# Designing a minibinder against a Pyricularia oryzae CENP-V/GFA protein

The target is the CENP-V/GFA domain-containing protein from Pyricularia oryzae.

Target sequence: MTTLRGHCVCGQVAYSVELDSAEDARTSLCHCTSCKRAFGTENGVTTKVPVQGFTYTRGTPKQHKQTGNGVIREFCGDCGAYLCEYGEAAAEKFRYVAWGSFDDQDRDKVPPKGEFFCSQRDGWMPEVPGVFHKQEIKE

Starting binder sequence: SLLDRAKERLEEYMEENVDDFLSIIEWSMDNALRRRRRRGSEDEIVEDTVADVMFFYQRHRGARQ

Modelled complex:
Amino acid sequence: MTTLRGHCVCGQVAYSVELDSAEDARTSLCHCTSCKRAFGTENGVTTKVPVQGFTYTRGTPKQHKQTGNGVIREFCGDCGAYLCEYGEAAAEKFRYVAWGSFDDQDRDKVPPKGEFFCSQRDGWMPEVPGVFHKQEIKE
Amino acid sequence: SLLDRAKERLEEYMEENVDDFLSIIEWSMDNALRRRRRRGSEDEIVEDTVADVMFFYQRHRGARQ
């Protein structure tokens, strides 16, 4: 049993994630342009969790549904902090939690395990060592 | 089906992004197998994989617009 907690910058929106095991979550780092724009940084780091264990425990996020692609993004309407994303196909299965919004002690439980769209990594950003890149399954 | 939807969407991308999406399929299926402790039905594992891959696809395609 593992519980991960997080909140927005101002604290008005908070959540918890209940997992049978930390292995039920998977953290990935993505360099695609959508992630750069949504996170406002070189990449996006999200932790995929089963939807059944994900609960907002304080407040309600604001939601944006991107036209044309089915991506749903949730963030604090007051401070703007990004909290999670998901697609229409994943809505009943997964939430992709903004890894940086986890409390410090919980982020260590779910470090990045994979890195994707690496051809779009900006040149000043180093490759993350020791994570899944193409053809590295079962790690 | 979700697989038919995934196939159709991937065909639209395949020439530009095939290696990335093949890698995401492998990643997503490995995660589904481990999370379900290799005891989930084949349908459950496939649907988890498709949902995850479709999300990566939807997110990436949004950047091209």
């Amino acid at each position: 049993m593992t519980t991960l907690r997080g909140h927005c910058v101002c604290g008005q929106v908070a959540y918890s994630v209940e997992l049978d095991s930390a292995e039920d979550a998977r953290t990935s780092l993505c360099h695609c342009t959508s992630c750069k724009r949504a996170f406002g940084t070189e990449n996006g780091v999200t932790t995929k969790v089963p939807v059944q264990g994900f609960t907002y425990t304080r407040g309600t996020p604001k939601q944006h549904k991107q036209t044309g692609n089915g991506v749903i993004r949730e963030f604090c309407g007051d401070c703007g902090a990004y909290l999670c994303e998901y697609g229409e196909a994943a809505a009943e299965k997964f939430r992709y939690v903004a890894w940086g919004s986890f409390d410090d002690q919980d982020r260590d439980k779910v470090p990045p395990k994979g890195e994707f769209f690496c051809s779009q990594r900006d040149g000043w950003m180093p490759e993350v060592p020791g994570v899944f890149h193409k053809q590295e399954i079962k790690e | 089906s979700l697989l038919d939807r995934a196939k159709e969407r991937l065909e639209e991308y395949m020439e530009e992004n095939v290696d990335d999406f093949l890698s995401i399929i492998e990643w997503s299926m490995d995660n589904a197998l481990r999370r379900r402790r290799r005891r989930g039905s084949e349908d459950e594992i496939v649907e988890d994989t498709v949902a995850d891959v479709m999300f990566f696809y939807q997110r990436h395609r949004g950047a091209r617009q």

All structures and changes in binding described here come from computation, and none has been measured.

## The binding faces of helices 2 and 3

The first mutant combines F21M, D30Q, E47D and F55L, and is predicted to diminish binding relative to the starting design, which remains the incumbent. In that design, binder F21 rests on target F117, binder D30 forms a salt bridge with target R26, and binder E47 grazes target K93. Binder F55 lies against target E85, Y86, G87 and Y96. The mutant cannot be placed reliably on the target, and no single substitution can be blamed.

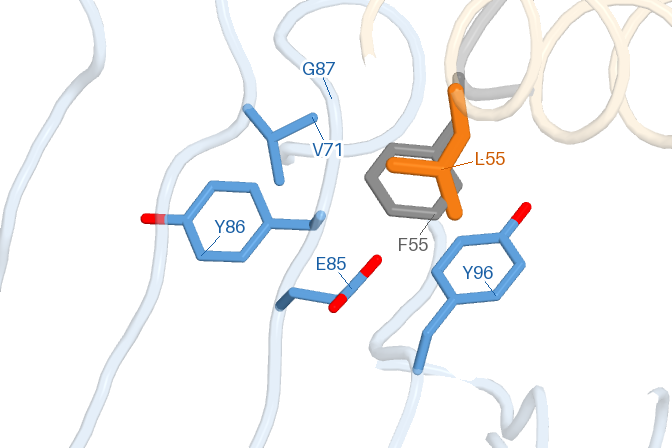
F55L is shown with target V71, E85, Y86, G87 and Y96, with the old side chain gray, the new one orange and target residues blue. Throughout, dashed lines are the polar contacts of just the one model drawn; the text follows the consensus of the predictions, so the two can differ.

E26D, in helix 2, leaves predicted binding about the same and is not kept. The glutamate only brushes target F132, Q135 and I137, and the shorter aspartate makes no lasting contact. That light touch apparently contributes little.

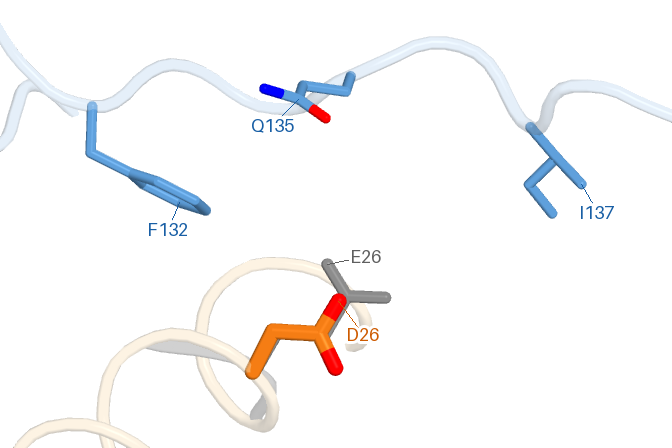
E26D is shown with target F132, Q135 and I137.

Together, S23L, E26Y, D52W and F55N are predicted to diminish binding greatly. In the incumbent, binder S23 touches target K134, while binder D52 pairs with target K48 and hydrogen-bonds to target Y96. Tryptophan at 52 removes that charge and adds bulk, and asparagine at 55 removes an aromatic ring. Either could disrupt the seating of helix 3, but there is no dependable model of the complex to inspect.

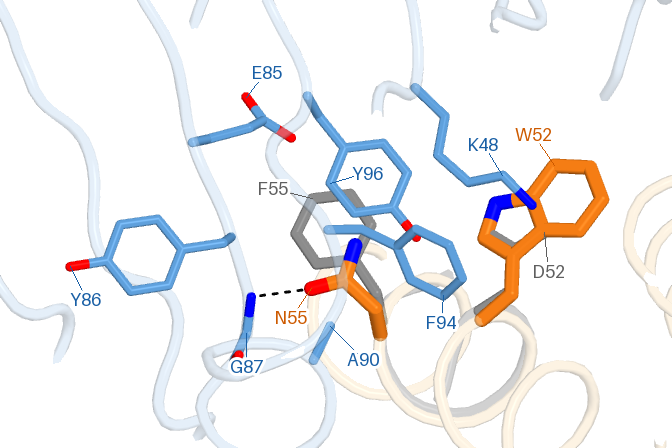
F55N and D52W are shown with target K48, E85, Y86, G87, F94 and Y96.

Little change in binding is predicted for F21M, E26R, R35Q and E47K, so the incumbent stands. Binder M21 and R26 make no stable contact, and binder K47 only grazes target K93. Binder Q35 stays against target D24, as the arginine does, and adds a hydrogen bond to its backbone. The binder also shifts: its D20 and I24 leave target F117, the former for target K138 and the latter for target K134 and I137. These gains and losses may cancel.

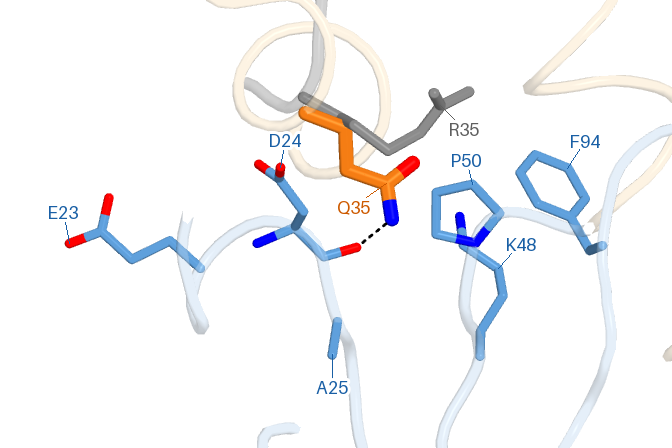
R35Q is shown with target E23, D24, A25, K48 and P50.

The helix 3 pair E47F and F55Y is predicted to diminish binding. No trustworthy bound arrangement emerges. Because position 47 hardly reaches the target, suspicion falls on the added hydroxyl at 55, which may fit poorly where phenylalanine meets target G87 and Y96. The pair does not isolate that effect.

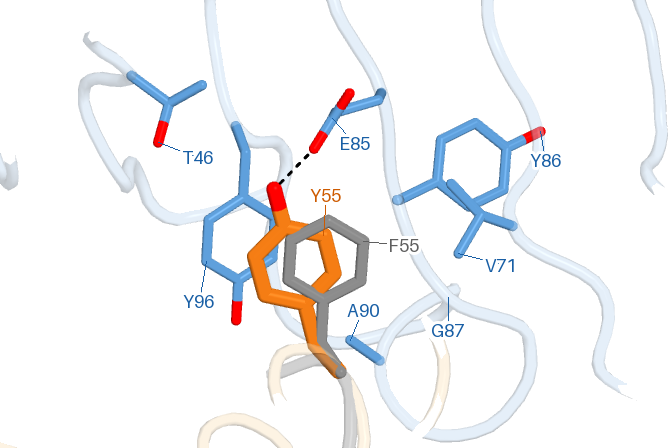
F55Y is shown with target T46, V71, E85, Y86, G87 and Y96.

F55L alone is predicted to diminish binding, and leaves the binder without a well-defined placement. Leucine is hydrophobic but lacks the broad, flat ring that covers target E85 to G87 and Y96, so shape probably matters here as well as hydrophobicity. This substitution could by itself account for the first mutant's decline.

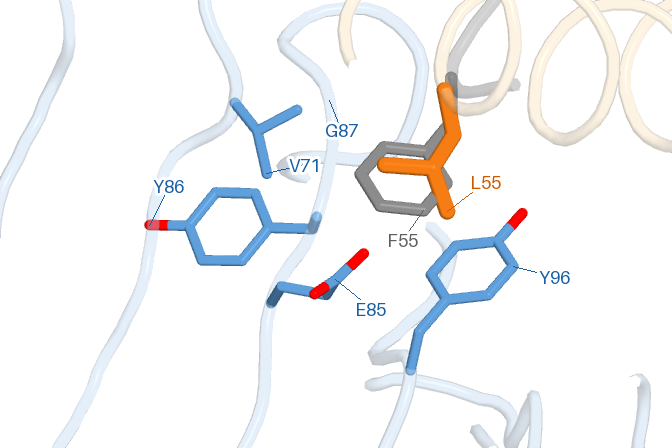
F55L is shown with target V71, E85, Y86, G87 and Y96.

A mutant carrying R35K and F56D is predicted to diminish binding sharply. Binder R35 ordinarily lies against target D24, and binder F56 sits at the margin of target S28, F116 and F117. The mutant's placement is too uncertain to interpret. Lysine preserves the charge at 35, so the likelier cause is aspartate at 56, which would put a charge near aromatic rings and might also disturb the binder's own packing.

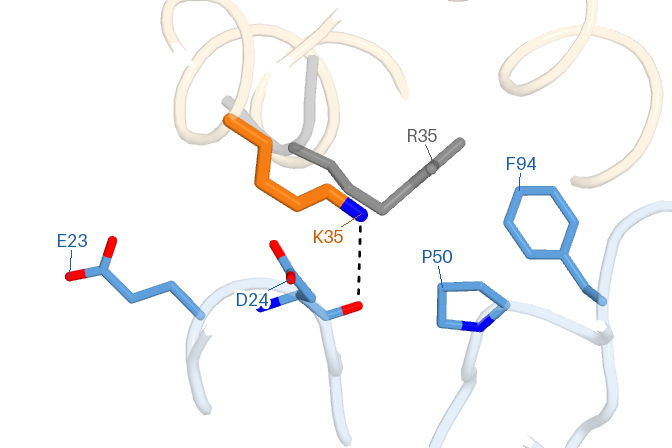
R35K is shown with target E23, D24, P50 and F94.

With E47W, predicted binding is essentially unchanged. Tryptophan, like glutamate, only skims target K93, suggesting that extra bulk has little to engage here. Elsewhere, binder W27 gains a backbone hydrogen bond to target R26, and binder M54 loses contact with target A89. The starting design remains the incumbent.

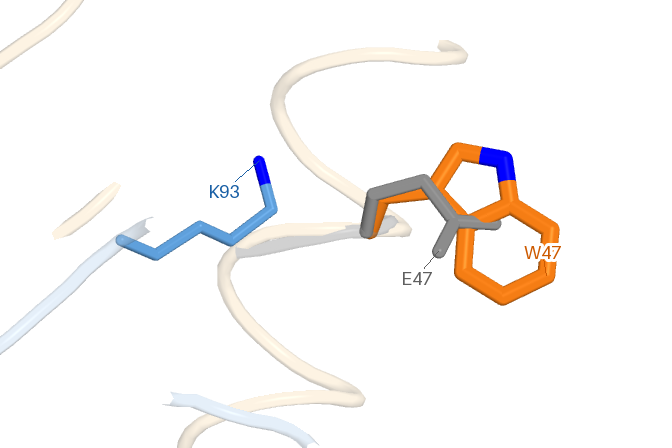
E47W is shown with target K93.

## Polar contacts around the aromatic patches

D20E, in helix 2, is predicted to boost binding and becomes the incumbent. The aspartate simply rests against target F117. Glutamate keeps that contact, hydrogen-bonds to the same residue's backbone, touches target F116 and forms a salt bridge with target K134. Binder F56 also settles onto target F116. Since the charge is unchanged, the extra methylene probably helps by bringing the carboxylate within reach of its partners.

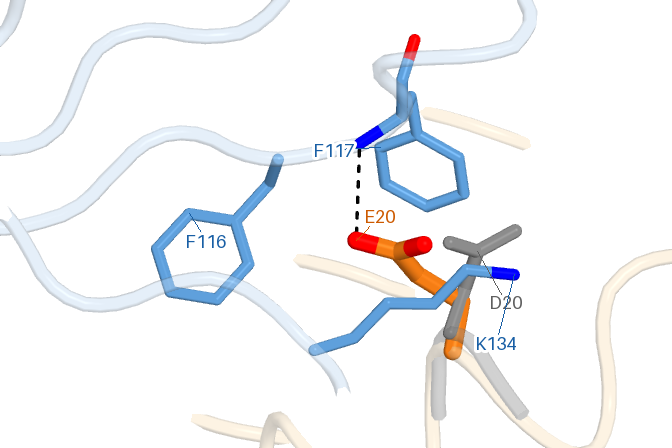
D20E is shown with target F116, F117 and K134.

Combining D48N and R59Y in helix 3 is predicted to diminish binding severely, and yields no credible complex. In the incumbent, binder D48 pairs with target K93 and touches target F94. Binder R59 pairs with target E85, lies against target C30 and C35, and makes a backbone hydrogen bond to target S34. Both replacements are neutral, so lost charge pairing is a plausible cause, though their shares cannot be separated.

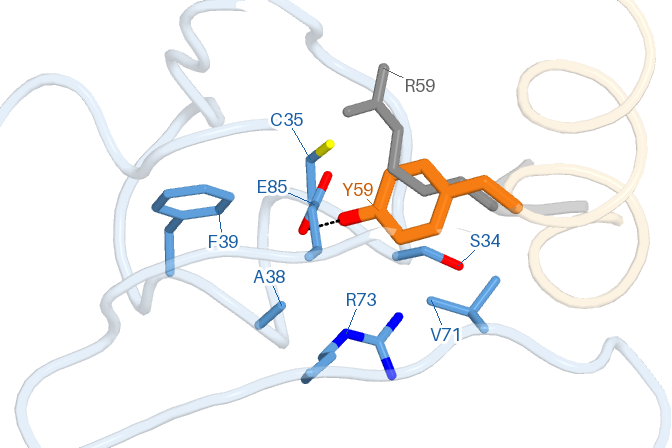
R59Y is shown with target S34, C35, V71, R73 and E85.

S23D has no appreciable effect on predicted binding and is set aside. Aspartate retains the serine's contacts with target F132 and K134 and adds a salt bridge to that lysine. However, binder E20 loses its hold on target F116 and F117, including the backbone hydrogen bond. The new ion pair seems to come at a neighbour's expense.

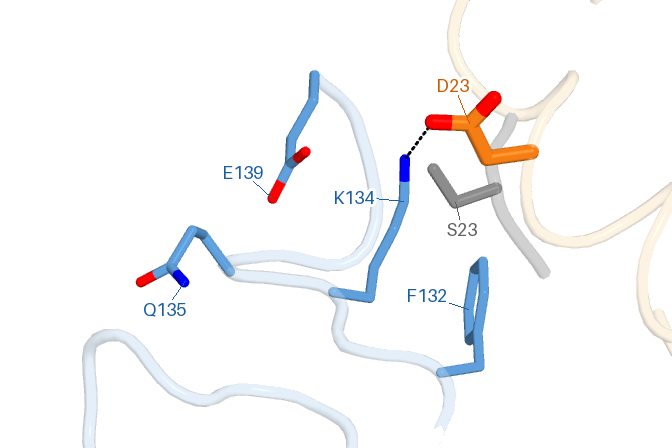
S23D is shown with target F132, K134, Q135 and E139.

N31H with Q58E is predicted to boost binding, and both are carried forward. In helix 2, histidine preserves the asparagine's contact with target R26 and hydrogen bond to target K48. It also packs against target A25 and K48 and bonds to the backbone of target E23. In helix 3, glutamate keeps the backbone hydrogen bond to target N69 and adds a bond to the backbone of target A89. Binder W27 gains a backbone bond to target R26. Either substitution could supply the benefit.

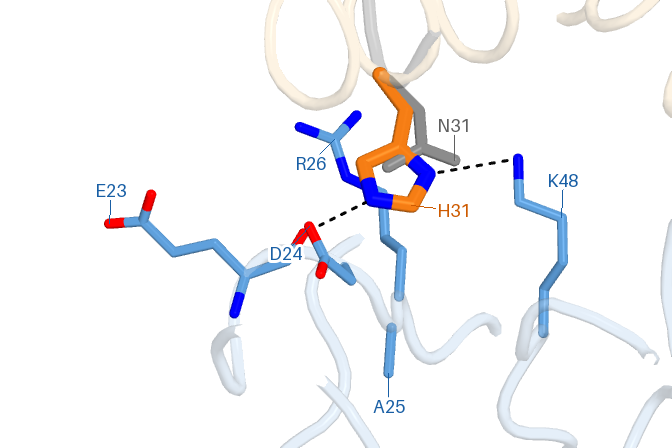
N31H is shown with target E23, D24, A25, R26 and K48.

The reversion E58Q, together with Q65Y, leaves predicted binding level with the incumbent, which is retained. Position 58 loses its bond to target A89 but keeps the one to target N69. The binder's terminal residue trades faint contact with target Q66 and T67 for faint contact with target R37. This hints that binder H31 matters more than E58 in the preceding gain, although Q65Y clouds the comparison.

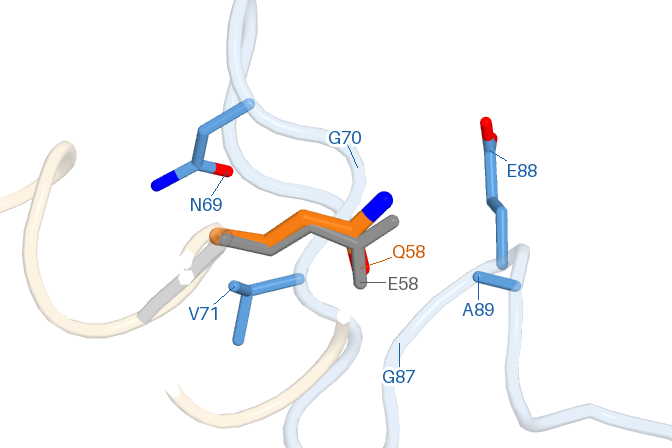
E58Q is shown with target N69, V71, G87, E88 and A89.

As a group, L2M, K7I, S23D and A63S are predicted to boost binding, giving a new incumbent. Positions 2 and 7, in helix 1, have no persistent target contact before or after. Binder D23 adds target F116 to its packing but loses the serine's bond to the backbone of target Q135. Binder S63 keeps the alanine's contacts with target T33 and S34 and packs more fully on the latter. Elsewhere, binder E58 gains packing on target N69, while binder E20 loses its bond to target F117. These mixed changes do not clearly explain the gain.

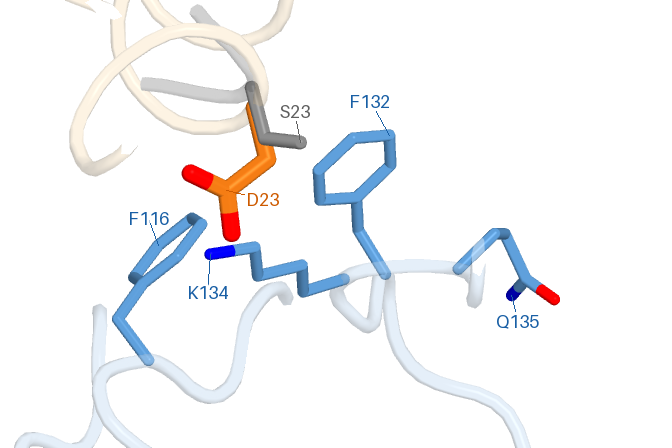
S23D is shown with target F116, F132, K134 and Q135.

## Side-chain size along helices 2 and 3

E47A plus E58I is predicted to diminish binding. Position 47 still only grazes target K93, while isoleucine at 58 keeps the contacts with target N69 and adds target V71. However, binder A51 loses target A90, and binder R61 loses its hydrogen bond to the backbone of target G68. Given the earlier tolerance of lysine and tryptophan at 47, the branched, nonpolar residue beside this target loop is the likelier problem.

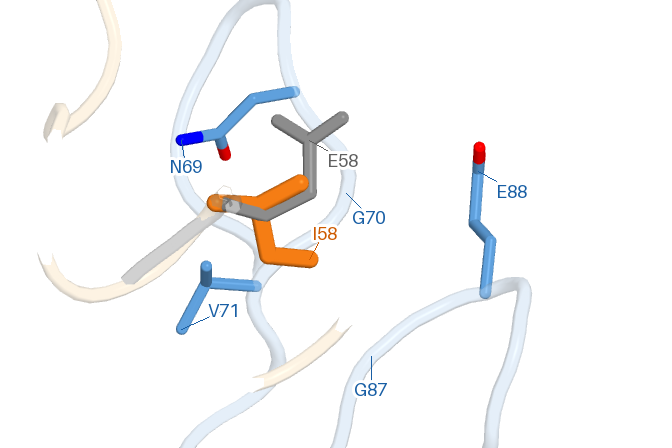
E58I is shown with target N69, G70, V71, G87 and E88.

The mutant bearing D23S and W27F is predicted to boost binding and replaces the incumbent. Phenylalanine keeps the tryptophan's packing on target R26, S28, G114, F116 and F132 and adds K113, though the backbone bond to R26 goes. The restored serine gives up target F116, and binder E20 regains its bond to target F117 and salt bridge with target K134. Binder D30 loses its pairing with target R26. A better-fitting ring or less competition between neighbouring acids could each explain the result.

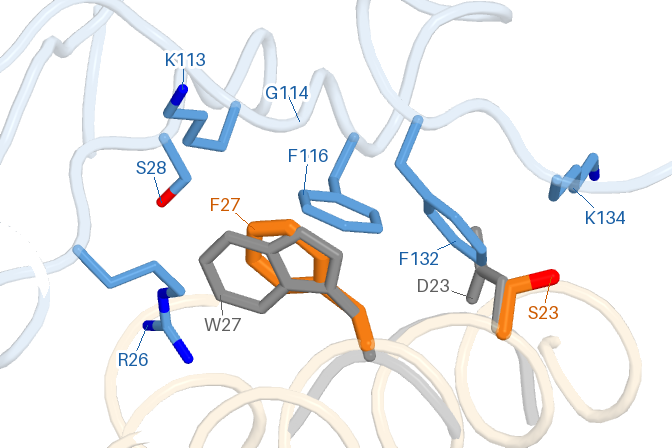
W27F and D23S are shown with target R26, S28, K113, G114, F116, F132 and K134.

Introducing N17R and R35S is predicted to diminish binding. Loop position 17 loses a marginal contact with target F117. At 35, arginine lies against target D24 and P50, whereas serine scarcely reaches D24. Binder E20 also loses its contacts with target F117 and its salt bridge with target K134, so the cost may arise at either end of helix 2.

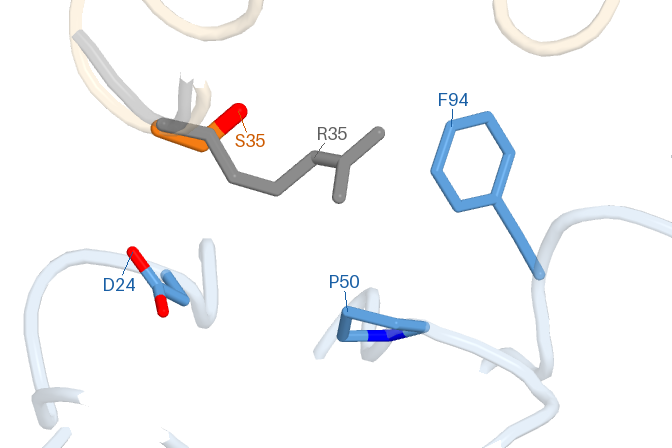
R35S is shown with target D24, P50 and F94.

A51Q and G62Q, both in helix 3, are together predicted to diminish binding. Glutamine at 51 adds target A90 to the alanine's contact with target K93, while position 62 loses its light touch on target S34, Q66 and N69. Binder L22 gains target I137, but binder M54 leaves target A89, binder R35 leaves target P50, and binder E20 loses its salt bridge. The larger side chains may nudge the binder out of register.

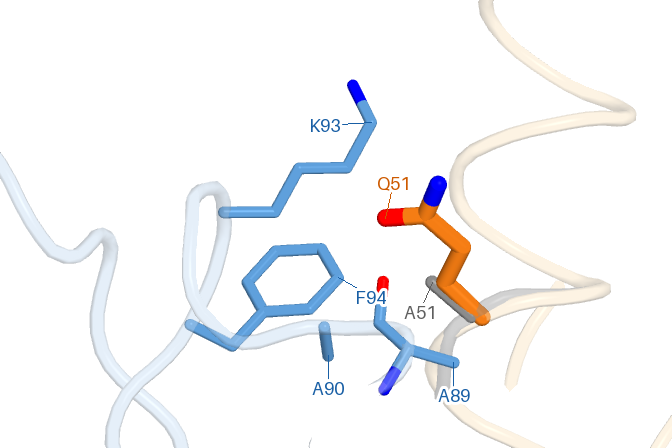
A51Q is shown with target A89, A90, K93 and F94.

## The whole interface

The best design overall is the incumbent formed by D23S and W27F. It differs from the start by L2M, K7I, D20E, W27F, N31H, Q58E and A63S, which together are predicted to boost binding greatly, with a confidently modelled interface.

Final binder sequence: SMLDRAIERLEEYMEENVDEFLSIIEFSMDHALRRRRRRGSEDEIVEDTVADVMFFYERHRGSRQ

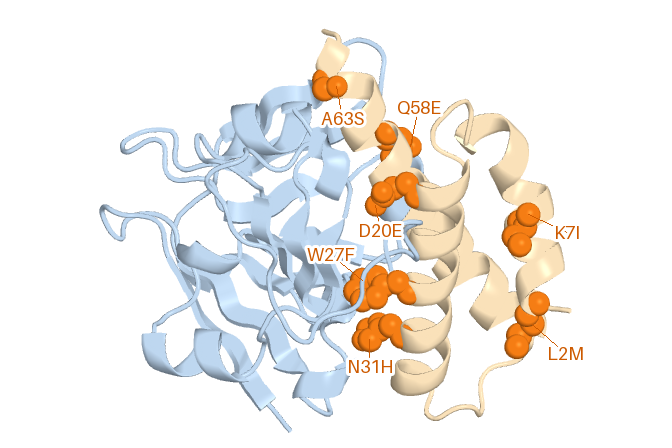
The final complex is shown with the target pale blue, the binder pale orange and side chains that differ from the start as orange spheres.

On helix 2, the predictions favor glutamate at 20, long enough to reach both target K134 and the backbone of target F117; this is the only gain traced to a single substitution. Hydrophobic binder F21 and I24 cover the target's F116 and F117 patch, and an aromatic residue at 27 lies among target R26, F116 and F132. Phenylalanine at 27, serine at 23 and histidine at 31 are favored, though each gains only in combination. A long polar side chain at 35 maintains contact with target D24.

On helix 3, the predictions favor phenylalanine at 55, against target E85 to G87 and Y96, and at 56, beside target F116. Complementary charges surround these rings: binder D48 with target K93, binder D52 with target R26 and K48, and binder R59 with target E85. Combined substitutions also suggest keeping 58 polar and 51 and 62 small, whereas 26 and 47 tolerate some variety.

The predictions argue against leucine at 55 and, less directly, against other replacements there, an acid at 56, or neutralizing the charged residues at 48, 52 and 59. An added contact is best judged across the whole interface, because it can displace others that are already in place.